User: What surface does this minibinder cover on its target, a bacterial polymerase nucleotidyl transferase domain-containing protein?

Target: MSVRVGFTKFRQQMLEQELKGIEDMLPNLGVEQVILTGDMVSGDYSPDSRIDLIVVHKTDLCFGRRADFFSWHLDSIVAVDTQVYTPEEFETCRESLPALKMACETGRVIFNA

Starting binder: SPEEEAKRRRELAERLFEEAYARLEELLKRIDEEAGRLSKREVRRKRRRLFAAYYIIAYALLVYAEQ

In silico complex, binder last:
Amino acid sequence: MSVRVGFTKFRQQMLEQELKGIEDMLPNLGVEQVILTGDMVSGDYSPDSRIDLIVVHKTDLCFGRRADFFSWHLDSIVAVDTQVYTPEEFETCRESLPALKMACETGRVIFNA
Amino acid sequence: SPEEEAKRRRELAERLFEEAYARLEELLKRIDEEAGRLSKREVRRKRRRLFAAYYIIAYALLVYAEQ
């Protein structure tokens, strides 16, 4: 087995392990919904695969500042991308924003309040 | 020759990676066998530390093999 193939398998296991820890934290974060997207949903892993989350969360923060809370509270040894939308933004833009459209069509809901 | 050296590096890296991965799997199994004695949080923390340690080795072997 090539090292690249083996490393990709190792990466997948690492991501799966960290996702379980994140899932256990989500009920404590006061969010409305979390949707897993990206490589962990498609199954098309690479050596650089990461955890990709769409978070639905009530907040007065501007879009560019919302992820900071989750970077602080989602203690992960792998890279975690979060895109945070308010409930109103999520419902209004789910057909027009590519990230939200993809999340609704192919994503895996991992938390509902 | 450069090609023969590259082949030797890849073969060595593959062997070392397979050995490390087999060791990782063995250690993860031992942690899971202790799960009845440990809290779920403790099991997850032990597994995380093990993955973090082996990431360093695994990444170094990937870089070495692909020079």

Model: Its two helices lie along a target helix that exposes hydrophobic Val3, Phe7, Phe10 and Met14, bordered by Gln13 and Gln17. Target Arg4 marks one end, and target Glu18 and a loop carrying Asp75 and Ile77 mark the other. All structures and binding effects here, however plausible, are computed rather than measured.

User: Taking that binder as the current lead, what do the mutations R48K and Y59R do?

Model: Predicted affinity decreases sharply. On the binder's second helix, Lys48 keeps arginine's salt bridges to target Glu18 and Asp75, and Arg59 rests against target Phe7 as tyrosine does. These contacts don't explain the loss.

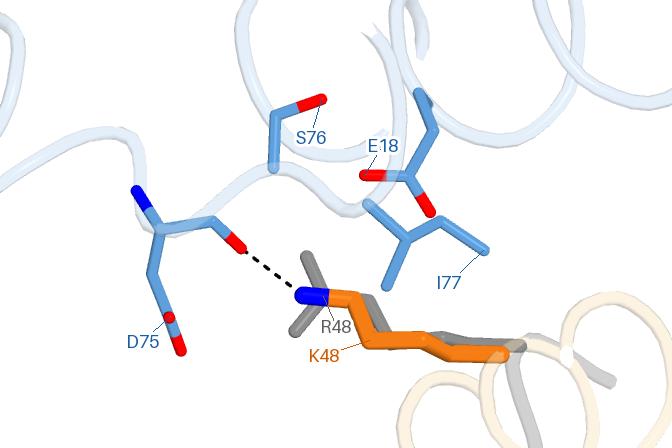
R48K beside target Glu18, Asp75 and Ile77, with the old side chain gray, the new one orange and target residues blue. Here and below, any dashes link polar atoms that lie close in one sampled model; some don't hold up in repeat predictions, and the text doesn't count them.

User: What about Y21Q, L24A, Y54F and L61V?

Model: This mutant underperforms in silico. On the first helix, the smaller Gln21 and Ala24 give up contact with target Phe10, and the hydrogen bond to target Gln13 disappears. Binder Phe54 still meets target Phe10 and Val61 reaches target Val3, apparently too little compensation.

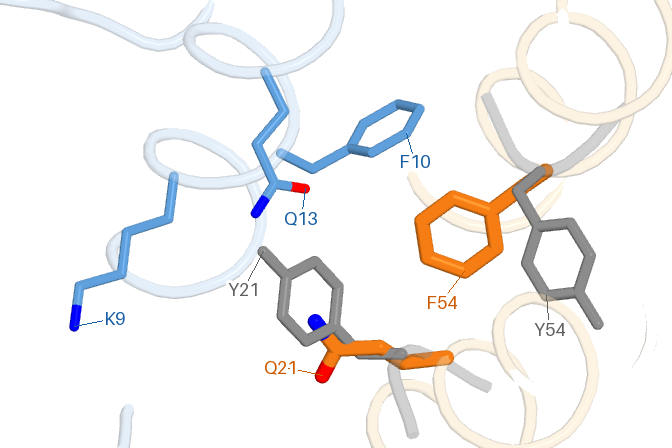
Y21Q and Y54F near target Lys9, Phe10 and Gln13.

User: And F51W with Y54M?

Model: A large predicted loss. Both positions keep their partners, including target Phe10, but contacts elsewhere with target Val3, Gln17 and Gly21 drop away. Bulky tryptophan may shift how the helices sit.

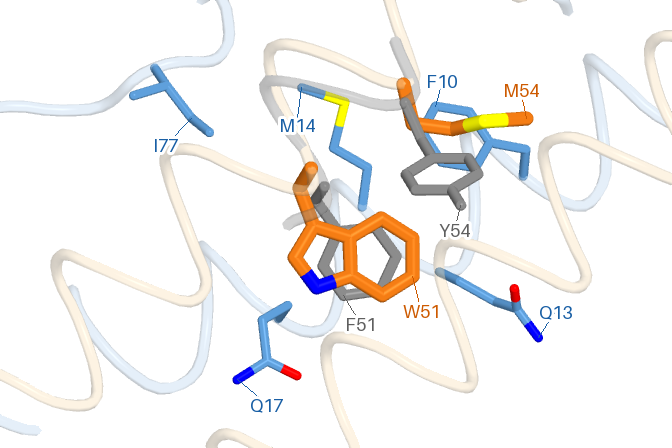
F51W and Y54M with target Phe10, Met14 and Gln17.

User: How do F51Y and A58G fare?

Model: Predicted affinity increases, and this becomes the current lead. Binder Tyr51 covers target Phe10, Gln13, Met14 and Gln17 just as phenylalanine does, and its hydroxyl may suit that partly polar patch. Gly58 only grazes target Phe7, where alanine packs, while the binder gains contacts with target Arg11 and Pro47. The helix may settle closer, but either mutation could be responsible.

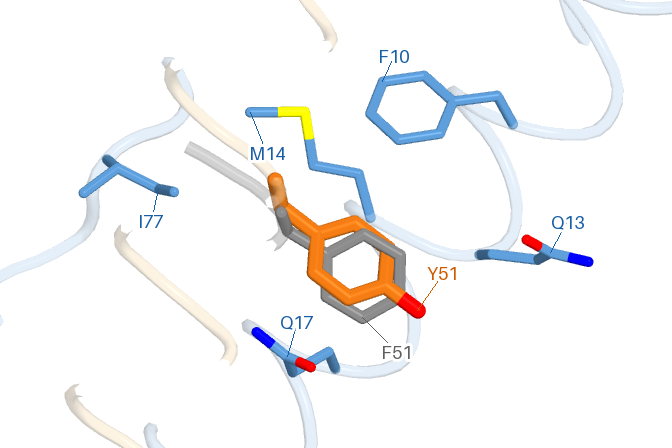
F51Y among target Phe10, Gln13, Met14 and Gln17.

User: What happens with L24F, E34A, R47K and Y59R?

Model: Predicted affinity is essentially unchanged, so none is kept. Binder Arg59 adds a salt bridge to target Asp48 and a hydrogen bond to the neighbouring Pro47 backbone, but binder Lys47 loses arginine's hydrogen bond to target Gln17, so the effects may cancel. Phe24 stays against target Phe10, and binder position 34 remains outside the interface.

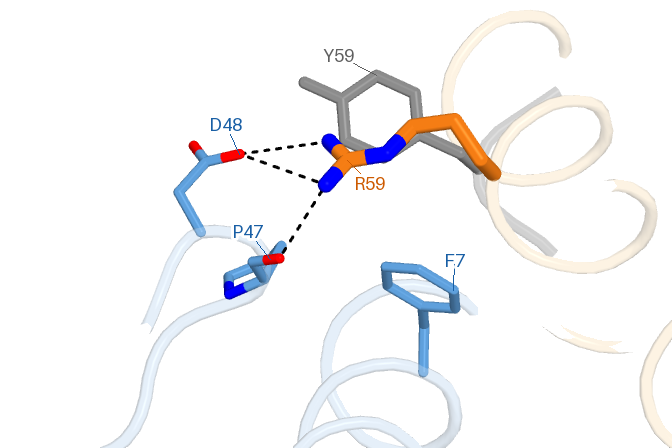
Y59R with target Phe7, Pro47 and Asp48.

User: And R48E, Y54I, Y59W and L62I?

Model: The mutant is far inferior by the score. Binder Glu48 forfeits the salt bridges to target Glu18 and Asp75 and puts a negative charge near both, a likely penalty. Ile54 still touches target Phe10, while Trp59 gains the contact with target Pro47 that Ile62 loses.

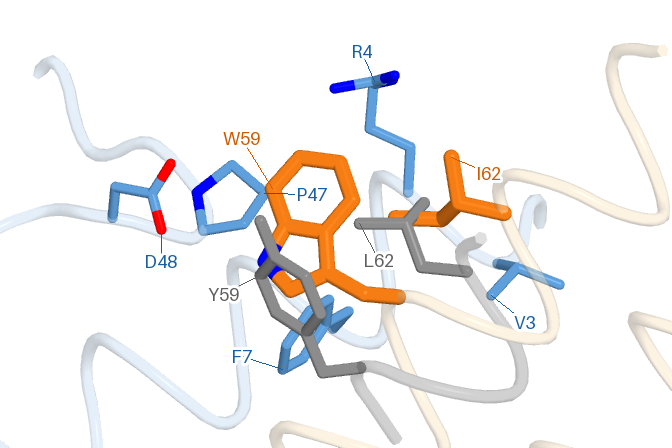
L62I and Y59W near target Val3, Arg4, Phe7 and Pro47.

User: What do Y54L and G58I do?

Model: They bring a large predicted loss. Leu54 retains target Phe10, and Ile58 presses on target Phe7 and Phe10 where glycine makes little contact. More contact need not help: a branched side chain may crowd those rings, though its effect isn't isolated.

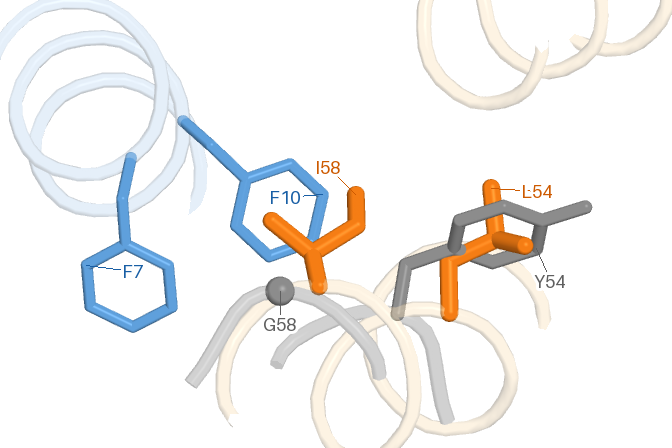
G58I and Y54L beside target Phe7 and Phe10.

User: How about F17E, L61M, L62F and E66L?

Model: Predicted affinity decreases steeply, and the binder cannot be placed reliably, so its new contacts are unknown. In the current lead, Phe17 and Leu62 cover target Val3 and Phe7, and Glu66 pairs with target Arg4. Putting a charge in that hydrophobic patch and removing the salt bridge are both plausible causes.

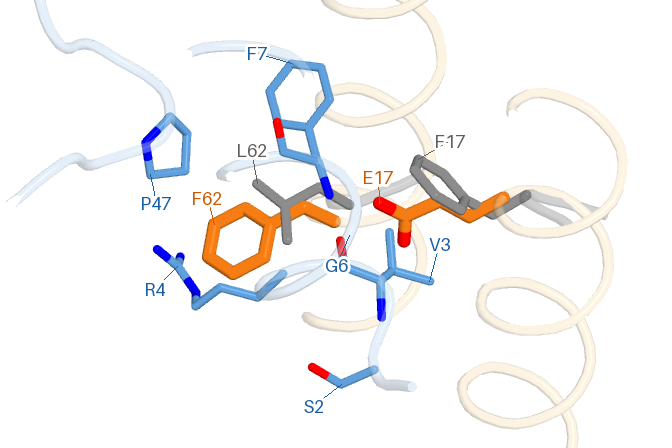
L62F and F17E, laid onto the current lead's pose, near target Val3, Arg4 and Phe7.

User: And Y21V with E66F?

Model: This underperforms badly in silico, again without a dependable bound structure. Valine probably lacks the reach of binder Tyr21 toward target Phe10, and phenylalanine cannot replace Glu66's salt bridge to target Arg4.

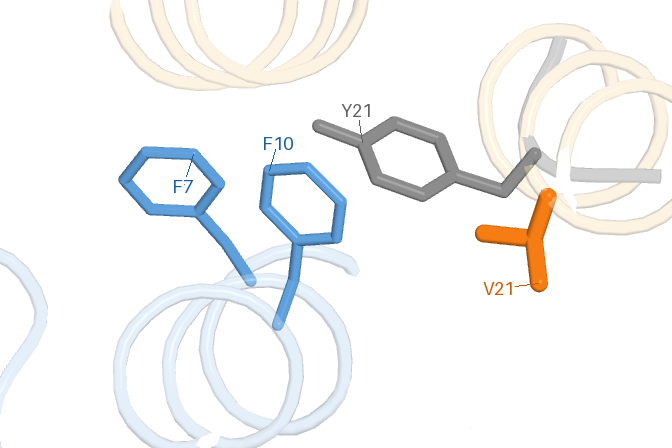
Y21V with target Phe7 and Phe10.

User: What comes of R30E, D32E, E34A and Y51F?

Model: A predicted loss. The first three positions make no lasting target contact before or after. Binder Phe51 loses touch with target Gln13, and Arg44's salt bridge to target Asp24 goes. That fits a preference for tyrosine at 51, although the altered surface charge could also matter.

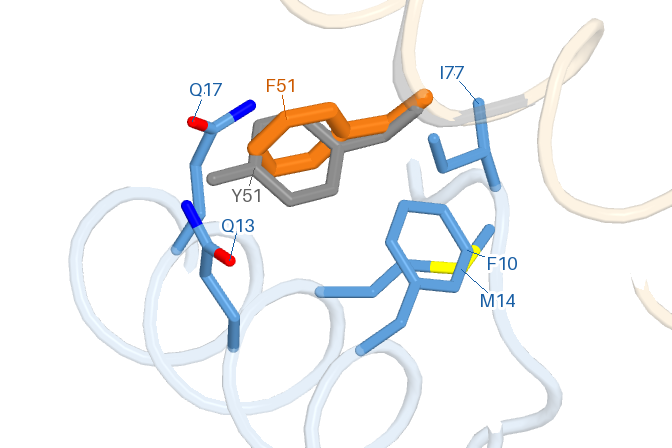
Y51F among target Phe10, Gln13, Met14 and Gln17.

User: What about L24F, A52L, Y54M and Y59R?

Model: This mutant outperforms the current lead in silico and replaces it. Leu52 nestles against target Ile77, which alanine scarcely reaches. Phe24 and Met54 keep target Phe10 covered, and Arg59 adds bonds to target Asp48 and the Pro47 backbone. Since L24F and Y59R also occur in an earlier neutral mutant, the difference may lie in Leu52, Met54 or keeping binder Arg47.

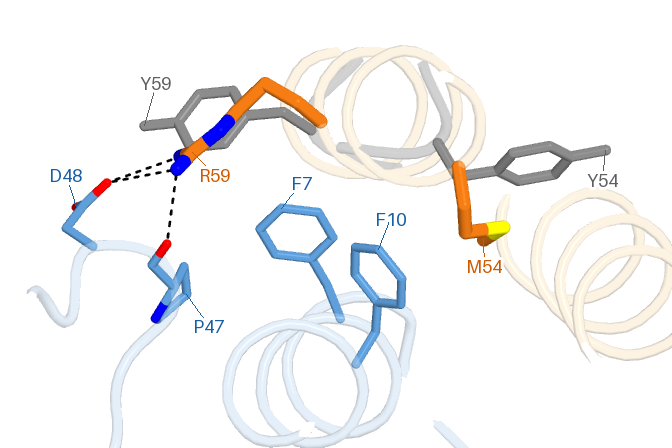
Y59R and Y54M with target Phe7, Phe10, Pro47 and Asp48.

User: How do F17K and Y55L fare?

Model: Predicted affinity decreases greatly, and no trustworthy binding arrangement emerges. Binder Phe17 and Tyr55 both lie against target Phe7 in the current lead, with Tyr55 extending to target Phe10 and Met14. Removing both rings while adding a charge probably disrupts this hydrophobic core.

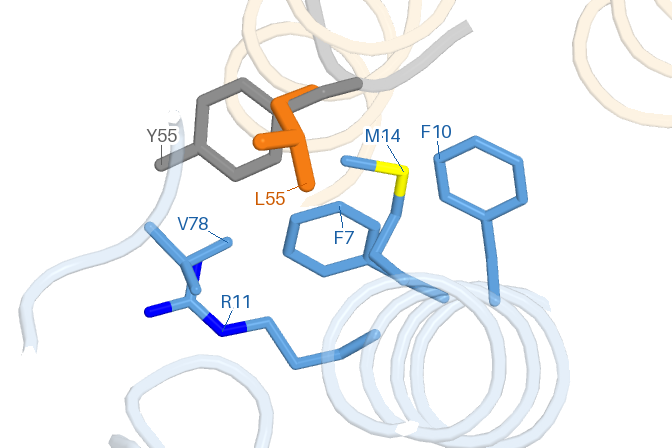
Y55L near target Phe7, Phe10, Arg11 and Met14.

User: And F17Y, R41A, R47K and V63T?

Model: It is about level by the score, so the current lead stays. Binder Tyr17 preserves the ring's packing and adds hydrogen bonds to the backbone of target Gly6 and Phe7, while Lys47 loses the bond to target Gln17, perhaps an even trade. Binder positions 41 and 63 stay clear of the target.

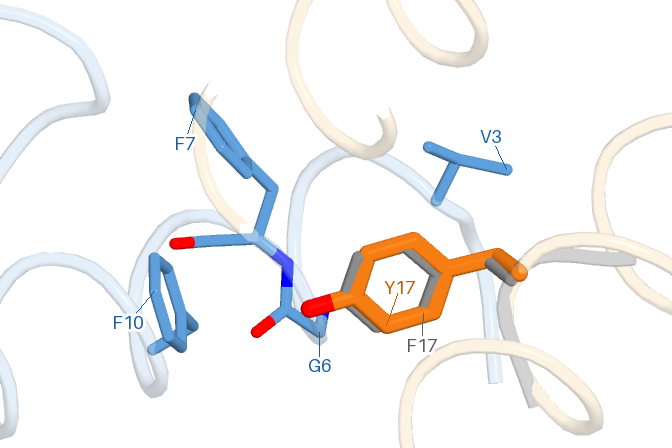
F17Y beside target Val3, Gly6 and Phe7.

User: What do R48Q, M54N, A65I and E66I do?

Model: They give a large predicted loss. Gln48 still hydrogen-bonds to target Glu18 and the Asp75 backbone but cannot form salt bridges, and Ile66 lets go of target Arg4. Asn54 and Ile65 keep their contacts with target Phe10 and Val3, respectively. Losing charge pairs at both ends is a likely explanation.

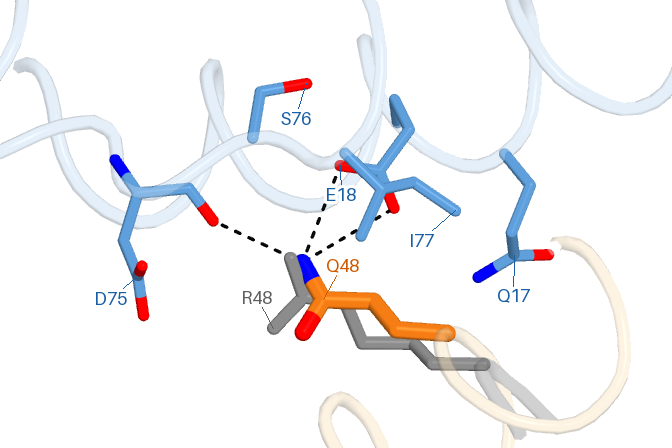
R48Q with target Glu18, Asp75 and Ile77.

User: How about A13S, E14K, F24W and Y55N?

Model: Predicted affinity holds about steady, and the current lead stands. Asn55 leaves target Phe7 but keeps target Phe10 and Met14, and hydrogen-bonds to target Arg11. Trp24 additionally reaches target Gln13, binder Lys14 retains only target Met1, and binder Ser13 remains marginal. A ring at 55 thus seems dispensable here, which casts suspicion on F17K in the earlier pair.

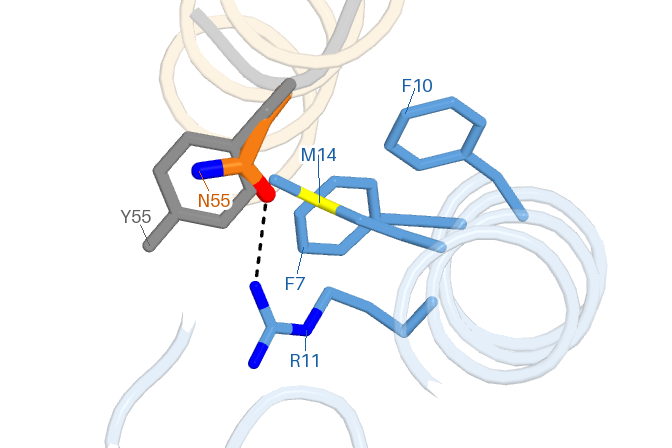
Y55N near target Phe7, Phe10, Arg11 and Met14.

User: And E14Q with Y51N?

Model: The mutant is inferior by the score. Of tyrosine's broad patch, Asn51 touches only target Met14, and binder Arg47 loses its bond to target Gln17. Binder Gln14 trades contact with target Ser2 and Val3 for a hydrogen bond to the target's Met1 backbone. Reduced packing probably outweighs that bond.

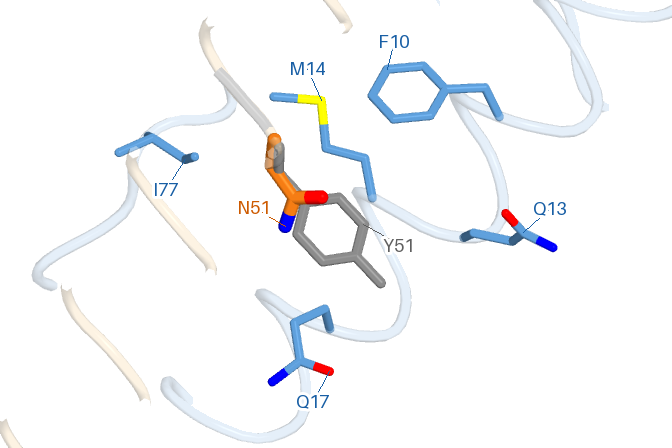
Y51N among target Phe10, Gln13, Met14 and Gln17.

User: What happens with F24L, Y51F, L52A and M54Y?

Model: Predicted affinity decreases with these returns to the starting residues. Binder positions 24, 51 and 54 keep their partners, but Ala52 hardly reaches target Ile77. Tyr21 also loses its bond to target Gln13, and Arg44 switches from target Asp75 to Asp24. Looser contact with the target loop may contribute.

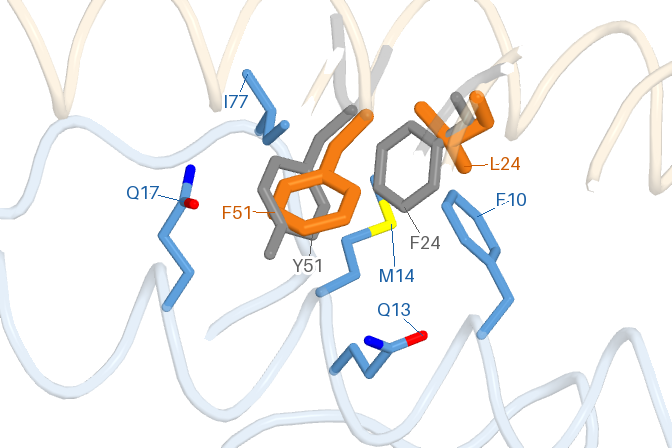
Y51F and F24L with target Phe10, Gln13, Met14 and Gln17.

User: What about E14I, R44V, L62Q and E66D?

Model: This underperforms heavily in silico. Gln62 keeps only target Phe7 from leucine's pocket, Val44 loses target Asp75, and binder Ile14 loses target Val3. Asp66 retains the negative charge but no longer pairs with target Arg4, presumably because it is shorter. With both ends affected, no single mutation can be blamed.

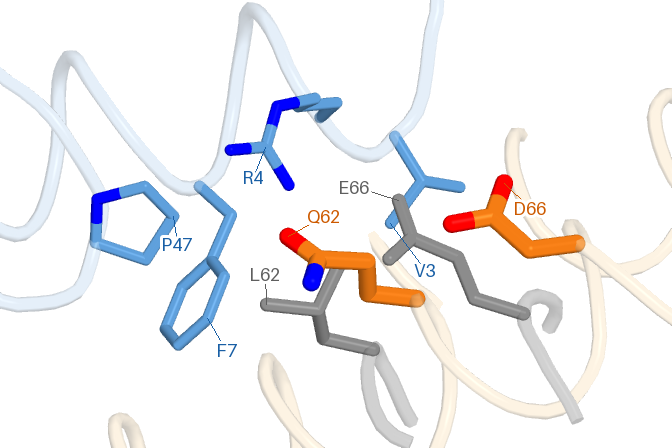
L62Q and E66D near target Val3, Arg4, Phe7 and Pro47.

User: And R47H with Y51Q?

Model: The result is a predicted loss. Binder His47 merely brushes target Gln17, where arginine forms a hydrogen bond. Gln51 touches that same residue but abandons target Phe10, Gln13 and Met14, again suggesting that polarity cannot substitute for the ring.

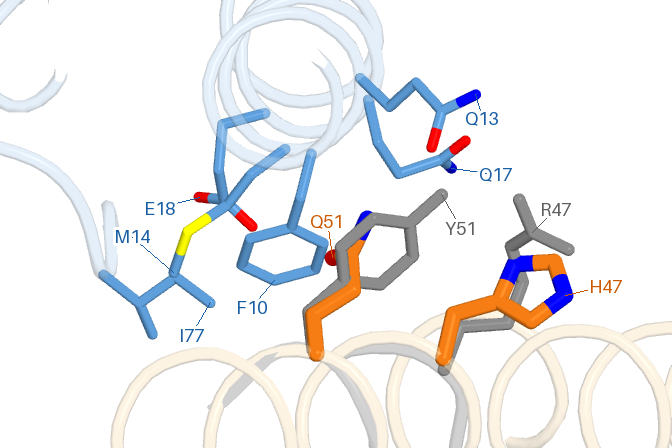
Y51Q and R47H beside target Phe10, Gln13, Met14 and Gln17.

User: Which design is best overall, and what does this target want from a binder?

Model: The best carries F51Y and A58G plus L24F, A52L, Y54M and Y59R. It is far superior to the start by the score, with a confidently predicted interface.

Its sequence: SPEEEAKRRRELAERLFEEAYARFEELLKRIDEEAGRLSKREVRRKRRRLYLAMYIIGRALLVYAEQ

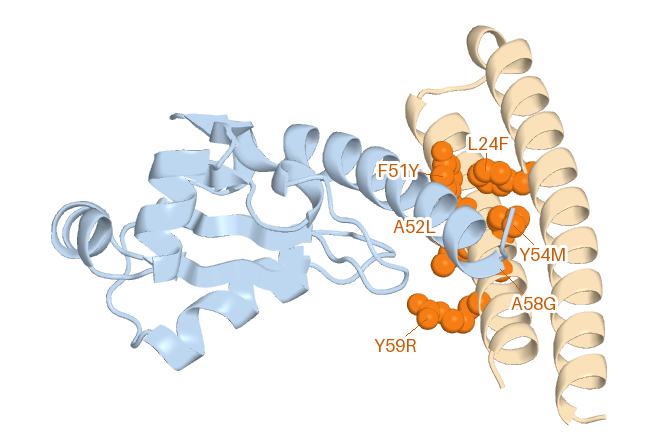
The whole final complex, with the target pale blue, the binder pale orange and side chains that differ from the start as orange spheres.

The predictions favor hydrophobic cover over target Val3, Phe7, Phe10 and Met14. On the binder, that means aromatic rings at 17 and 21, tyrosine at 51, leucine at 62, and sizeable nonpolar residues at 24 and 54. They also favor a tiny residue at 58 and leucine at 52, facing target Ile77.

Around that core, they favor long, complementary side chains: binder Arg44 and Arg48 toward the acidic patch at target Glu18 and Asp75, Arg47 toward target Gln17, Glu66 toward target Arg4, and Arg59 where it can reach target Asp48. Binder positions 14 and 55 appear more tolerant.

They disfavor a charge at binder position 17, bulk at 58, tryptophan or small polar residues at 51, and replacing Arg48, Leu62 or Glu66. Because every mutant combines mutations, each of these preferences remains an inference.